# Residue replacements in a nanobody designed against a DUF5069 protein

The target is a DUF5069 domain-containing protein from the Terrabacteria group.

Target sequence: MSPENNSSSEEEFQPRPRDLVIGGIPWIARMSDKARAKANGSIGEYIYPCPVDRRVLAELGISAEEFLAMSVQVETDAALVEQVRERRQNPPEAVDA

Starting nanobody, numbered sequentially along the chain: QVQLQESGGGLVQAGGSLRLSCAASGTISVILRSGWYRQAPGKERELVAGINFFGRTNYADSVKGRFTISRDNAKNTVYLQMNSLKPEDTAVYYCAVEAVGLGPDSGLYLYWGQGTQVTVSS

Co-folded model of the target and the binder:
Amino acid sequence: MSPENNSSSEEEFQPRPRDLVIGGIPWIARMSDKARAKANGSIGEYIYPCPVDRRVLAELGISAEEFLAMSVQVETDAALVEQVRERRQNPPEAVDA
Amino acid sequence: QVQLQESGGGLVQAGGSLRLSCAASGTISVILRSGWYRQAPGKERELVAGINFFGRTNYADSVKGRFTISRDNAKNTVYLQMNSLKPEDTAVYYCAVEAVGLGPDSGLYLYWGQGTQVTVSS
Repeated sequence: MSPENNSSSEEEFQPRPRDLVIGGIPWIARMSDKARAKANGSIGEYIYPCPVDRRVLAELGISAEEFLAMSVQVETDAALVEQVRERRQNPPEAVDA
Repeated sequence: QVQLQESGGGLVQAGGSLRLSCAASGTISVILRSGWYRQAPGKERELVAGINFFGRTNYADSVKGRFTISRDNAKNTVYLQMNSLKPEDTAVYYCAVEAVGLGPDSGLYLYWGQGTQVTVSS
């Protein structure tokens, strides 16, 4: 007799760890988790882009909007890394403030 | 939390070379940028060279073509190769690292080394 639902709660959003590196690039695994969660409305109390996200994006030369679009479009970390690396090789033209 | 140890400074004749090293130790988090700054007597501290986690570099105009910054992620070490040294390169050189904290107070932290003297004689 166990009337309670014994499921573990997998519904709370939690991004991957801060120190996880994919493709030699720190932070983007975690940041992509948050970007996707923001896009689908499940981000909860996490913030995208947070202050660290903004600094990482500046160092990558990618806007928060562009990175969110990449994160939603790809299905794997490898595909994300490939898109981020392509931006390093072909940065967008400068746009006036 | 993060300790930076510079090495490789010293006295060298003009036209010579030196390689500075900066080893990071302690509770090491995500390092976003590493760099070298210098300060000559009576002058303000200035950026010499920087490198970010993505490998992009930047250099002061006065050192372009002579100095090269690089890093070894496996050793958490940043290097400054200084070639064709001139007397005006004489300064205390400081390593700096900007990193993300892993502790309960996450954020961006700037760490400095103690400095290493570089003296270039004519």

All structures are computer models, and the effects on binding are predicted from their interfaces rather than measured.

## Round 1

The replacement is F53→Y in CDR2. Binder F53 rests against target I25, P26, V56, E59 and L60.

This is predicted to be strongly deleterious. The variant has no reliable binding pose, so its contacts are unknown. Tyrosine adds only a hydroxyl, which may be costly to bury in this largely nonpolar patch.

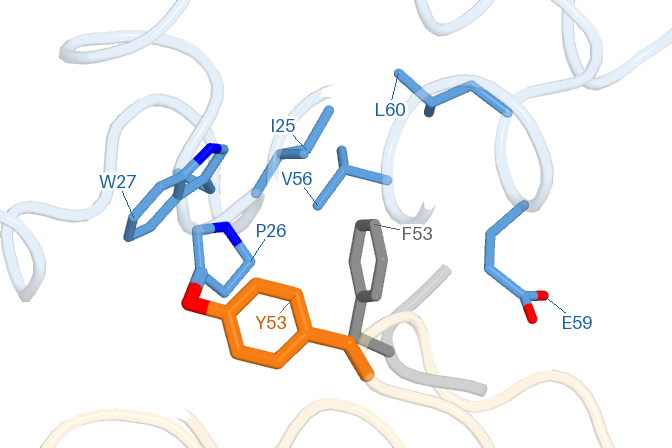
F53→Y near target I25, P26, V56, E59 and L60, with the old side chain gray, the new one orange and target residues blue. Each close-up shows one of several predicted models, with close polar atoms joined by dashes; only those that persist from model to model count as bonds in the text.

## Round 2

L108→V alters a CDR3 leucine that lies against target R55.

Predicted affinity falls sharply, and the model cannot place the binder with confidence. Valine may be too short to reach the aliphatic stem of the arginine.

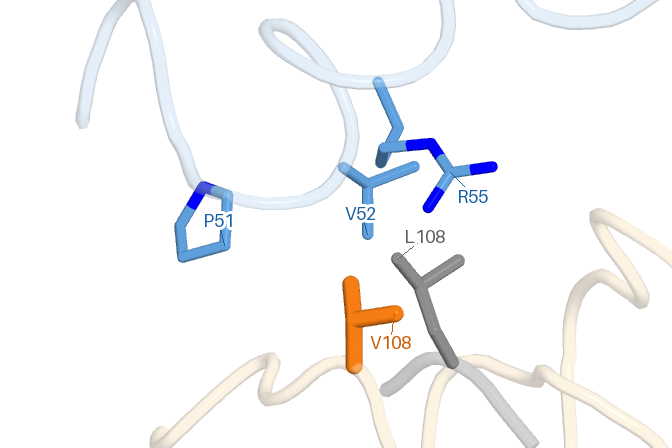
L108→V near target P51, V52 and R55.

## Round 3

The same binder leucine, in contact with target R55, undergoes L108→M.

The replacement is predicted to be neutral, and the starting design remains the current lead. Methionine keeps the R55 contact, although binder L32 loses target V56. Its length and nonpolar character probably let it stand in for leucine.

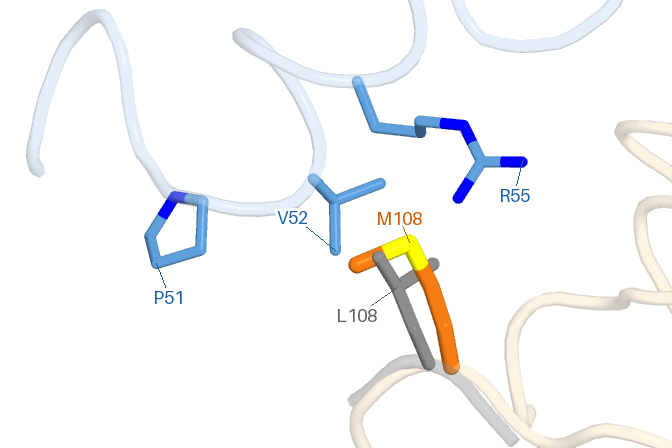
L108→M near target P51, V52 and R55.

## Round 4

This round combines L32→F + E98→M + V100→I. Binder L32 touches target R55 and V56, binder E98 forms a salt bridge with R55, and binder V100 contacts target W27 and V52.

The variant greatly underperforms in silico and yields no dependable pose. Methionine cannot form the salt bridge, which is a plausible cause, but the effects of the three replacements cannot be separated.

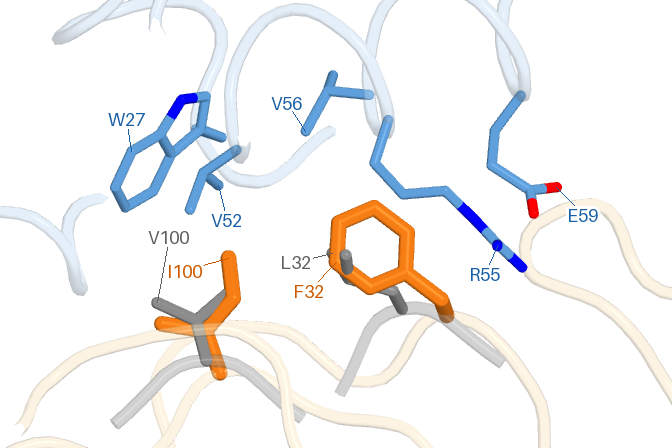
L32→F and V100→I near target W27, V52, R55, V56 and E59.

## Round 5

F54→P changes a CDR2 residue that contacts target I25, L60, V84 and R88 and makes a backbone hydrogen bond to R88.

Predicted affinity is much lower, with no well-defined bound arrangement. Proline offers less nonpolar surface and restricts the backbone, so it may distort the loop that also carries binder F53.

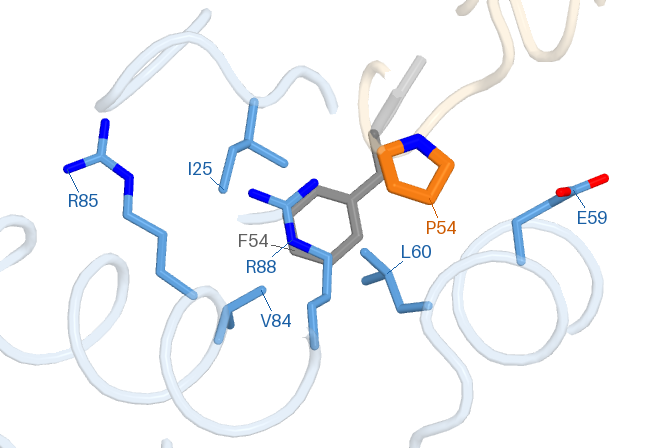
F54→P near target I25, L60, V84 and R88.

## Round 6

F54→L replaces the same binder ring, which sits against target I25, L60, V84 and R88.

This is predicted to strengthen binding, and the variant becomes the current lead. Leucine contacts target E59, L60 and R88, without the backbone hydrogen bond. Binder N52 no longer packs against E59, and binder F53 loses L60. These losses leave the gain poorly explained, though a smaller aliphatic side chain may fit beside the target helices more easily.

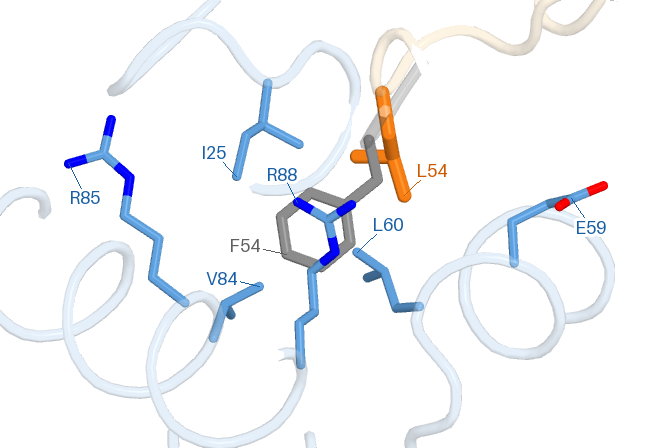
F54→L near target I25, E59, L60 and R88.

## Round 7

The replacements are L54→F + V100→I + L102→P. In the current lead, binder L54 meets target E59, L60 and R88, binder V100 meets target W27 and V52, and binder L102 grazes target R18.

Predicted affinity falls, so the current lead stands. F54 contacts I25, L60 and R88 and recovers its backbone hydrogen bond, while binder F53 trades target V56 for L60. I100 keeps valine's partners, and P102 has no persistent contact. Undoing round 6 probably contributes, although the CDR3 replacements may also matter.

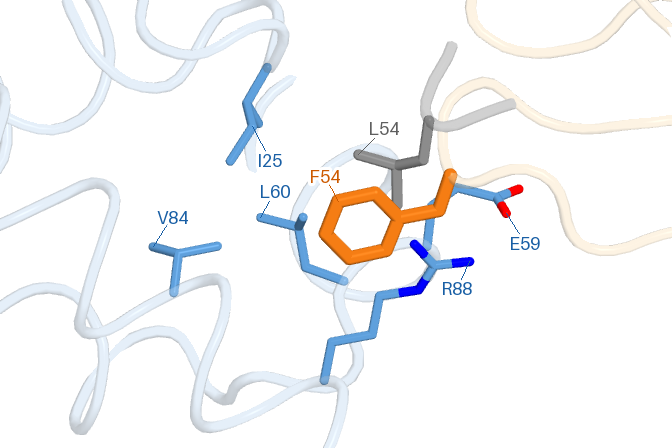
L54→F near target I25, E59, L60 and R88.

## Round 8

CDR3 receives V100→F + S106→F + L108→Q. Binder V100 lies against target W27 and V52, binder S106 brushes target R18 and V52, and binder L108 contacts target V52 and R55.

The combination is predicted to weaken binding severely, and no trustworthy pose emerges. Two new rings could crowd target V52, and glutamine puts a polar amide at a nonpolar contact. No single cause can be assigned.

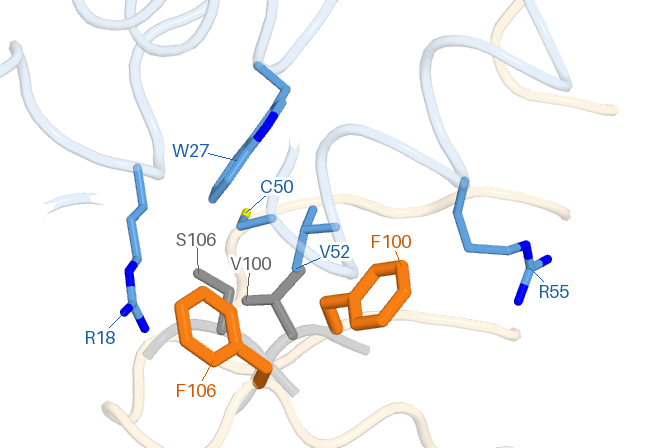
V100→F and S106→F near target R18, W27, V52 and R55.

## Round 9

S106→G removes a binder side chain that only lightly touches target R18 and V52.

The variant outperforms the current lead in silico and takes its place. G106 stays marginally in contact with R18, and binder V30 gains target D19. The benefit may be indirect, with glycine letting CDR3 settle differently in this sequence context.

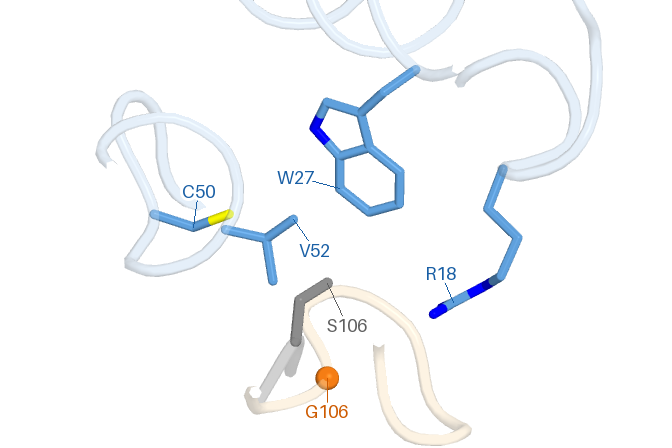
S106→G near target R18, W27 and V52.

## Round 10

This round introduces S29→N + F53→W + G106→A. Binder S29 and G106 each skim target R18, while binder F53 contacts target P26, V56 and E59.

Predicted affinity drops steeply, and the replacements are discarded. W53 adds target I25 and L60 and a hydrogen bond to E59. N29 lightly touches R18 and D19, and A106 does the same with R18 and V52. Elsewhere, binder N52 loses its hydrogen bond to E59, binder V30 loses D19 and binder L54 loses an I25 contact. The bulky indole may displace its neighbors, but it is not tested alone.

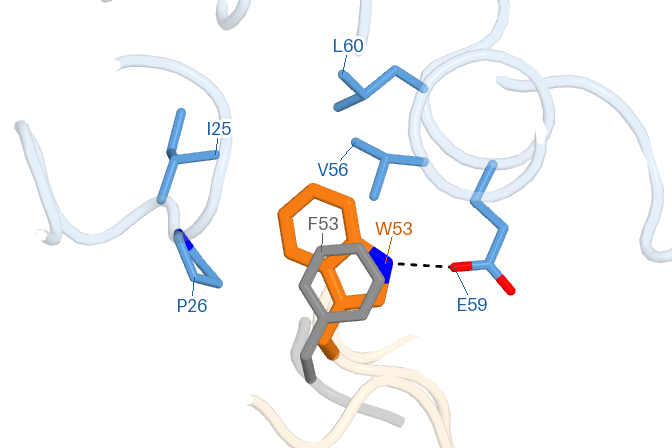
F53→W near target I25, P26, V56, E59 and L60.

## Round 11

R56→K alters a binder arginine in CDR2 that lies close to the similarly charged target R88.

Predicted affinity is essentially unchanged, and the current lead is retained. Lysine makes no lasting target contact. It is still positive, so any relief of repulsion may be small.

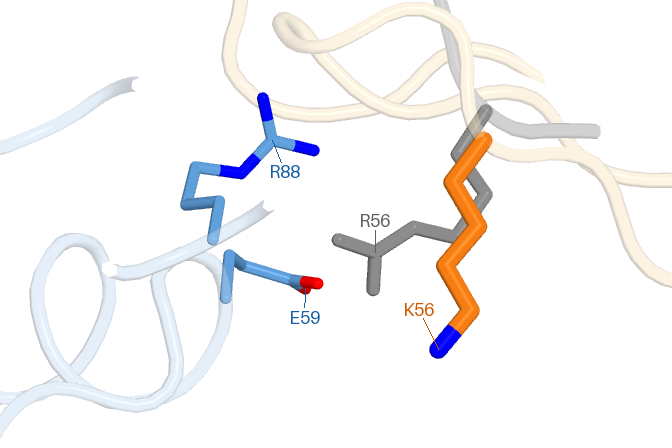
Binder R56→K near target E59 and R88.

## Round 12

The pair is R56→K + L108→I. Binder R56 sits near target R88, and binder L108 rests against target V52 and R55.

Together they are predicted to be beneficial, and both enter the current lead. K56 again has no stable contact, I108 keeps V52 and R55, and binder L32 loses its packing against R55. Because R56→K alone is neutral, isoleucine is the likelier contributor, though it may depend on the lysine. It preserves leucine's volume in a shape that may fit better.

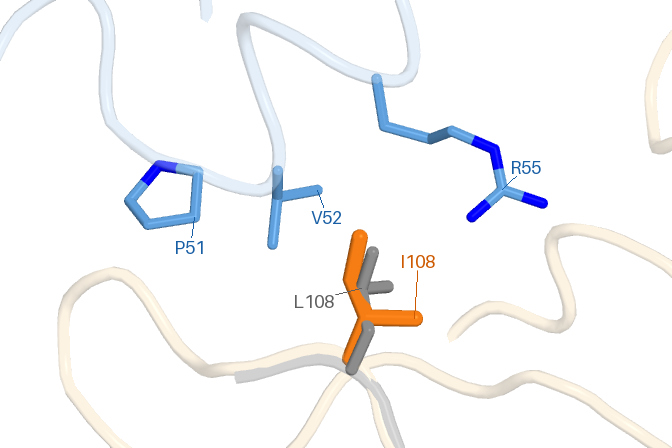
L108→I near target P51, V52 and R55.

## Round 13

S29→A removes the hydroxyl from a CDR1 serine that is in slight contact with target R18.

The predicted effect is neutral, so the replacement is not kept. A29 sits more closely against R18 and binder V30 gains target W27, but binder G101 loses a backbone hydrogen bond to R18. These changes may offset one another.

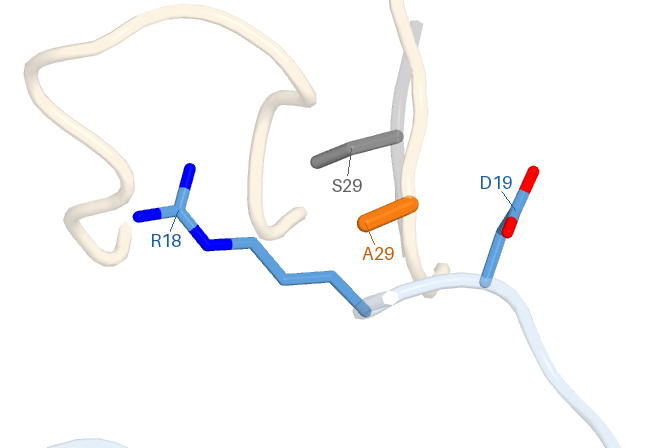
S29→A near target R18 and D19.

## Round 14

The replacements are S29→A + G103→L + G106→S. Binder S29 grazes target R18, binder G103 makes a backbone hydrogen bond to it, and binder G106 brushes both R18 and target V52.

Predicted affinity rises, and this variant becomes the current lead. A29 contacts target R18 and D19, L103 keeps the backbone bond, and S106 now meets target P51. Binder L102 gains D19, and binder D105 adds a backbone hydrogen bond to R18.

Replacing a flexible glycine at 103 may help organize CDR3 around R18, but that replacement is not isolated. The return of serine after round 9 suggests that the preference at 106 depends on the surrounding loop.

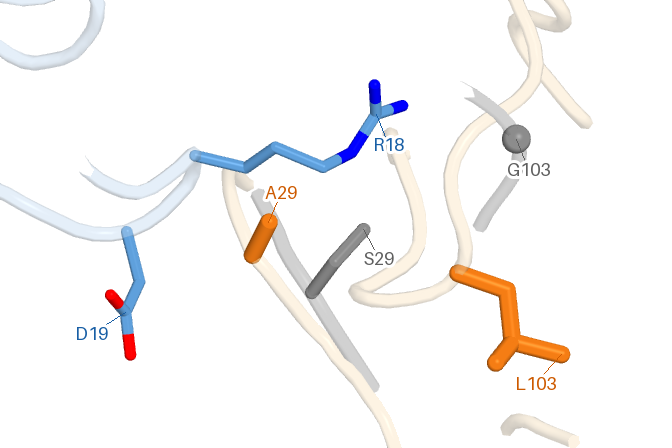
S29→A and G103→L near target R18 and D19.

## Round 15

Y109→K changes a CDR3 tyrosine with no consistent target contact.

The variant performs about as well as the current lead in silico and is not adopted. Lysine also stays clear of the target, which probably explains the tolerance, although binder D105 loses its backbone bond to target R18.

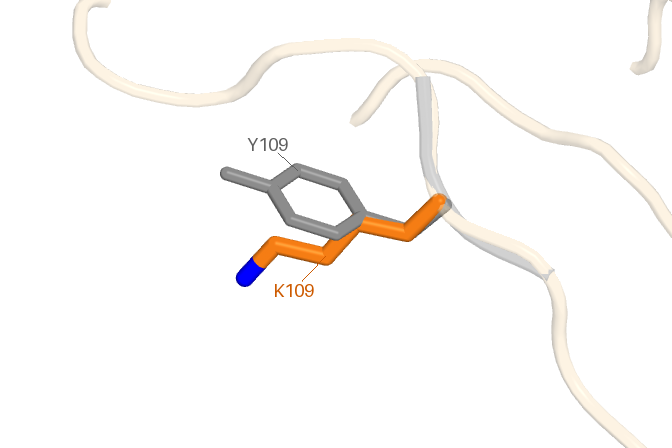
Y109→K, with no target residue close enough to be drawn.

## Round 16

This round combines L32→F + G101→A + Y109→K. Binder L32 lightly touches target R55 and V56, binder G101 hydrogen-bonds to target R18 through its backbone, and binder Y109 has no regular partner.

The set is predicted to be neutral, leaving the current lead in place. F32 lies against R55, V56 and target E59, A101 only grazes R18, and K109 remains unengaged. Binder L102 gains contact with R18, and binder S106 forms a backbone bond to it. Meanwhile, binder A29 loses target D19, binder N52 loses its hydrogen bond to E59, and binder V100 loses target W27. Gains and losses plausibly cancel, and F32 alone seems unlikely to explain round 4.

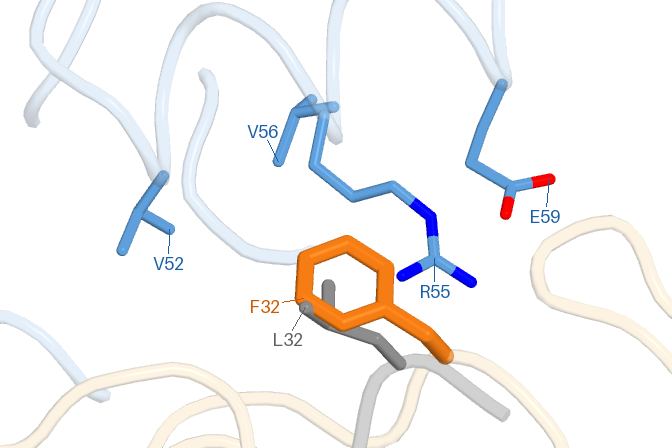
L32→F near target V52, R55, V56 and E59.

## Final design

The best design is the round 14 variant, which differs from the start by S29→A + F54→L + R56→K + G103→L + L108→I. Its predicted affinity is much higher than that of the starting nanobody, and its interface is modeled with confidence.

Final sequence: QVQLQESGGGLVQAGGSLRLSCAASGTIAVILRSGWYRQAPGKERELVAGINFLGKTNYADSVKGRFTISRDNAKNTVYLQMNSLKPEDTAVYYCAVEAVGLLPDSGIYLYWGQGTQVTVSS

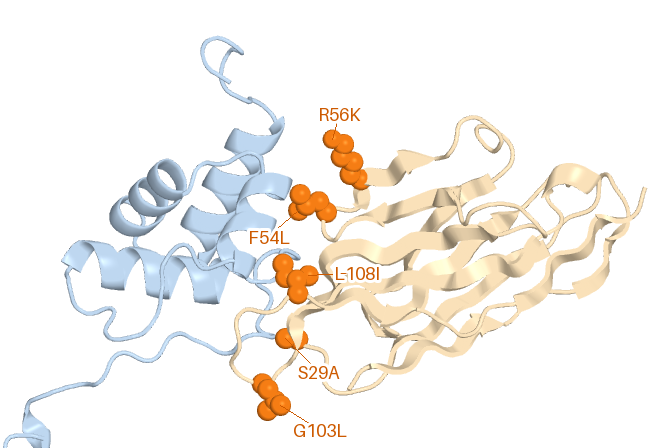
The whole final complex, with the target pale blue, the binder pale orange and side chains that differ from the start shown as orange spheres.

## What the predictions favor

The predictions favor nonpolar side chains of well-matched size across the center of the site. Binder F53 covers target P26, V56 and E59, and leucine is preferred to phenylalanine at binder position 54, against target E59, L60 and R88. Binder V30 and V100 both meet target W27. Position 108, against target V52 and R55, suits isoleucine, with leucine and methionine tolerated.

Polar contacts accompany this packing. Binder E98 pairs with target R55, binder N52 hydrogen-bonds to target E59, and the backbone of binder G101, L103 and D105 engages target R18. Small residues appear suitable at binder positions 29 and 106, while lysine is tolerated at the peripheral positions 56 and 109.

The predictions disfavor tyrosine at binder position 53, proline at 54 and valine at 108. Tryptophan at 53, loss of the acid at 98, aromatic rings at 100 and 106, and glutamine at 108 also merit caution, although each appears only in combination. Additional contacts do not by themselves ensure higher predicted affinity.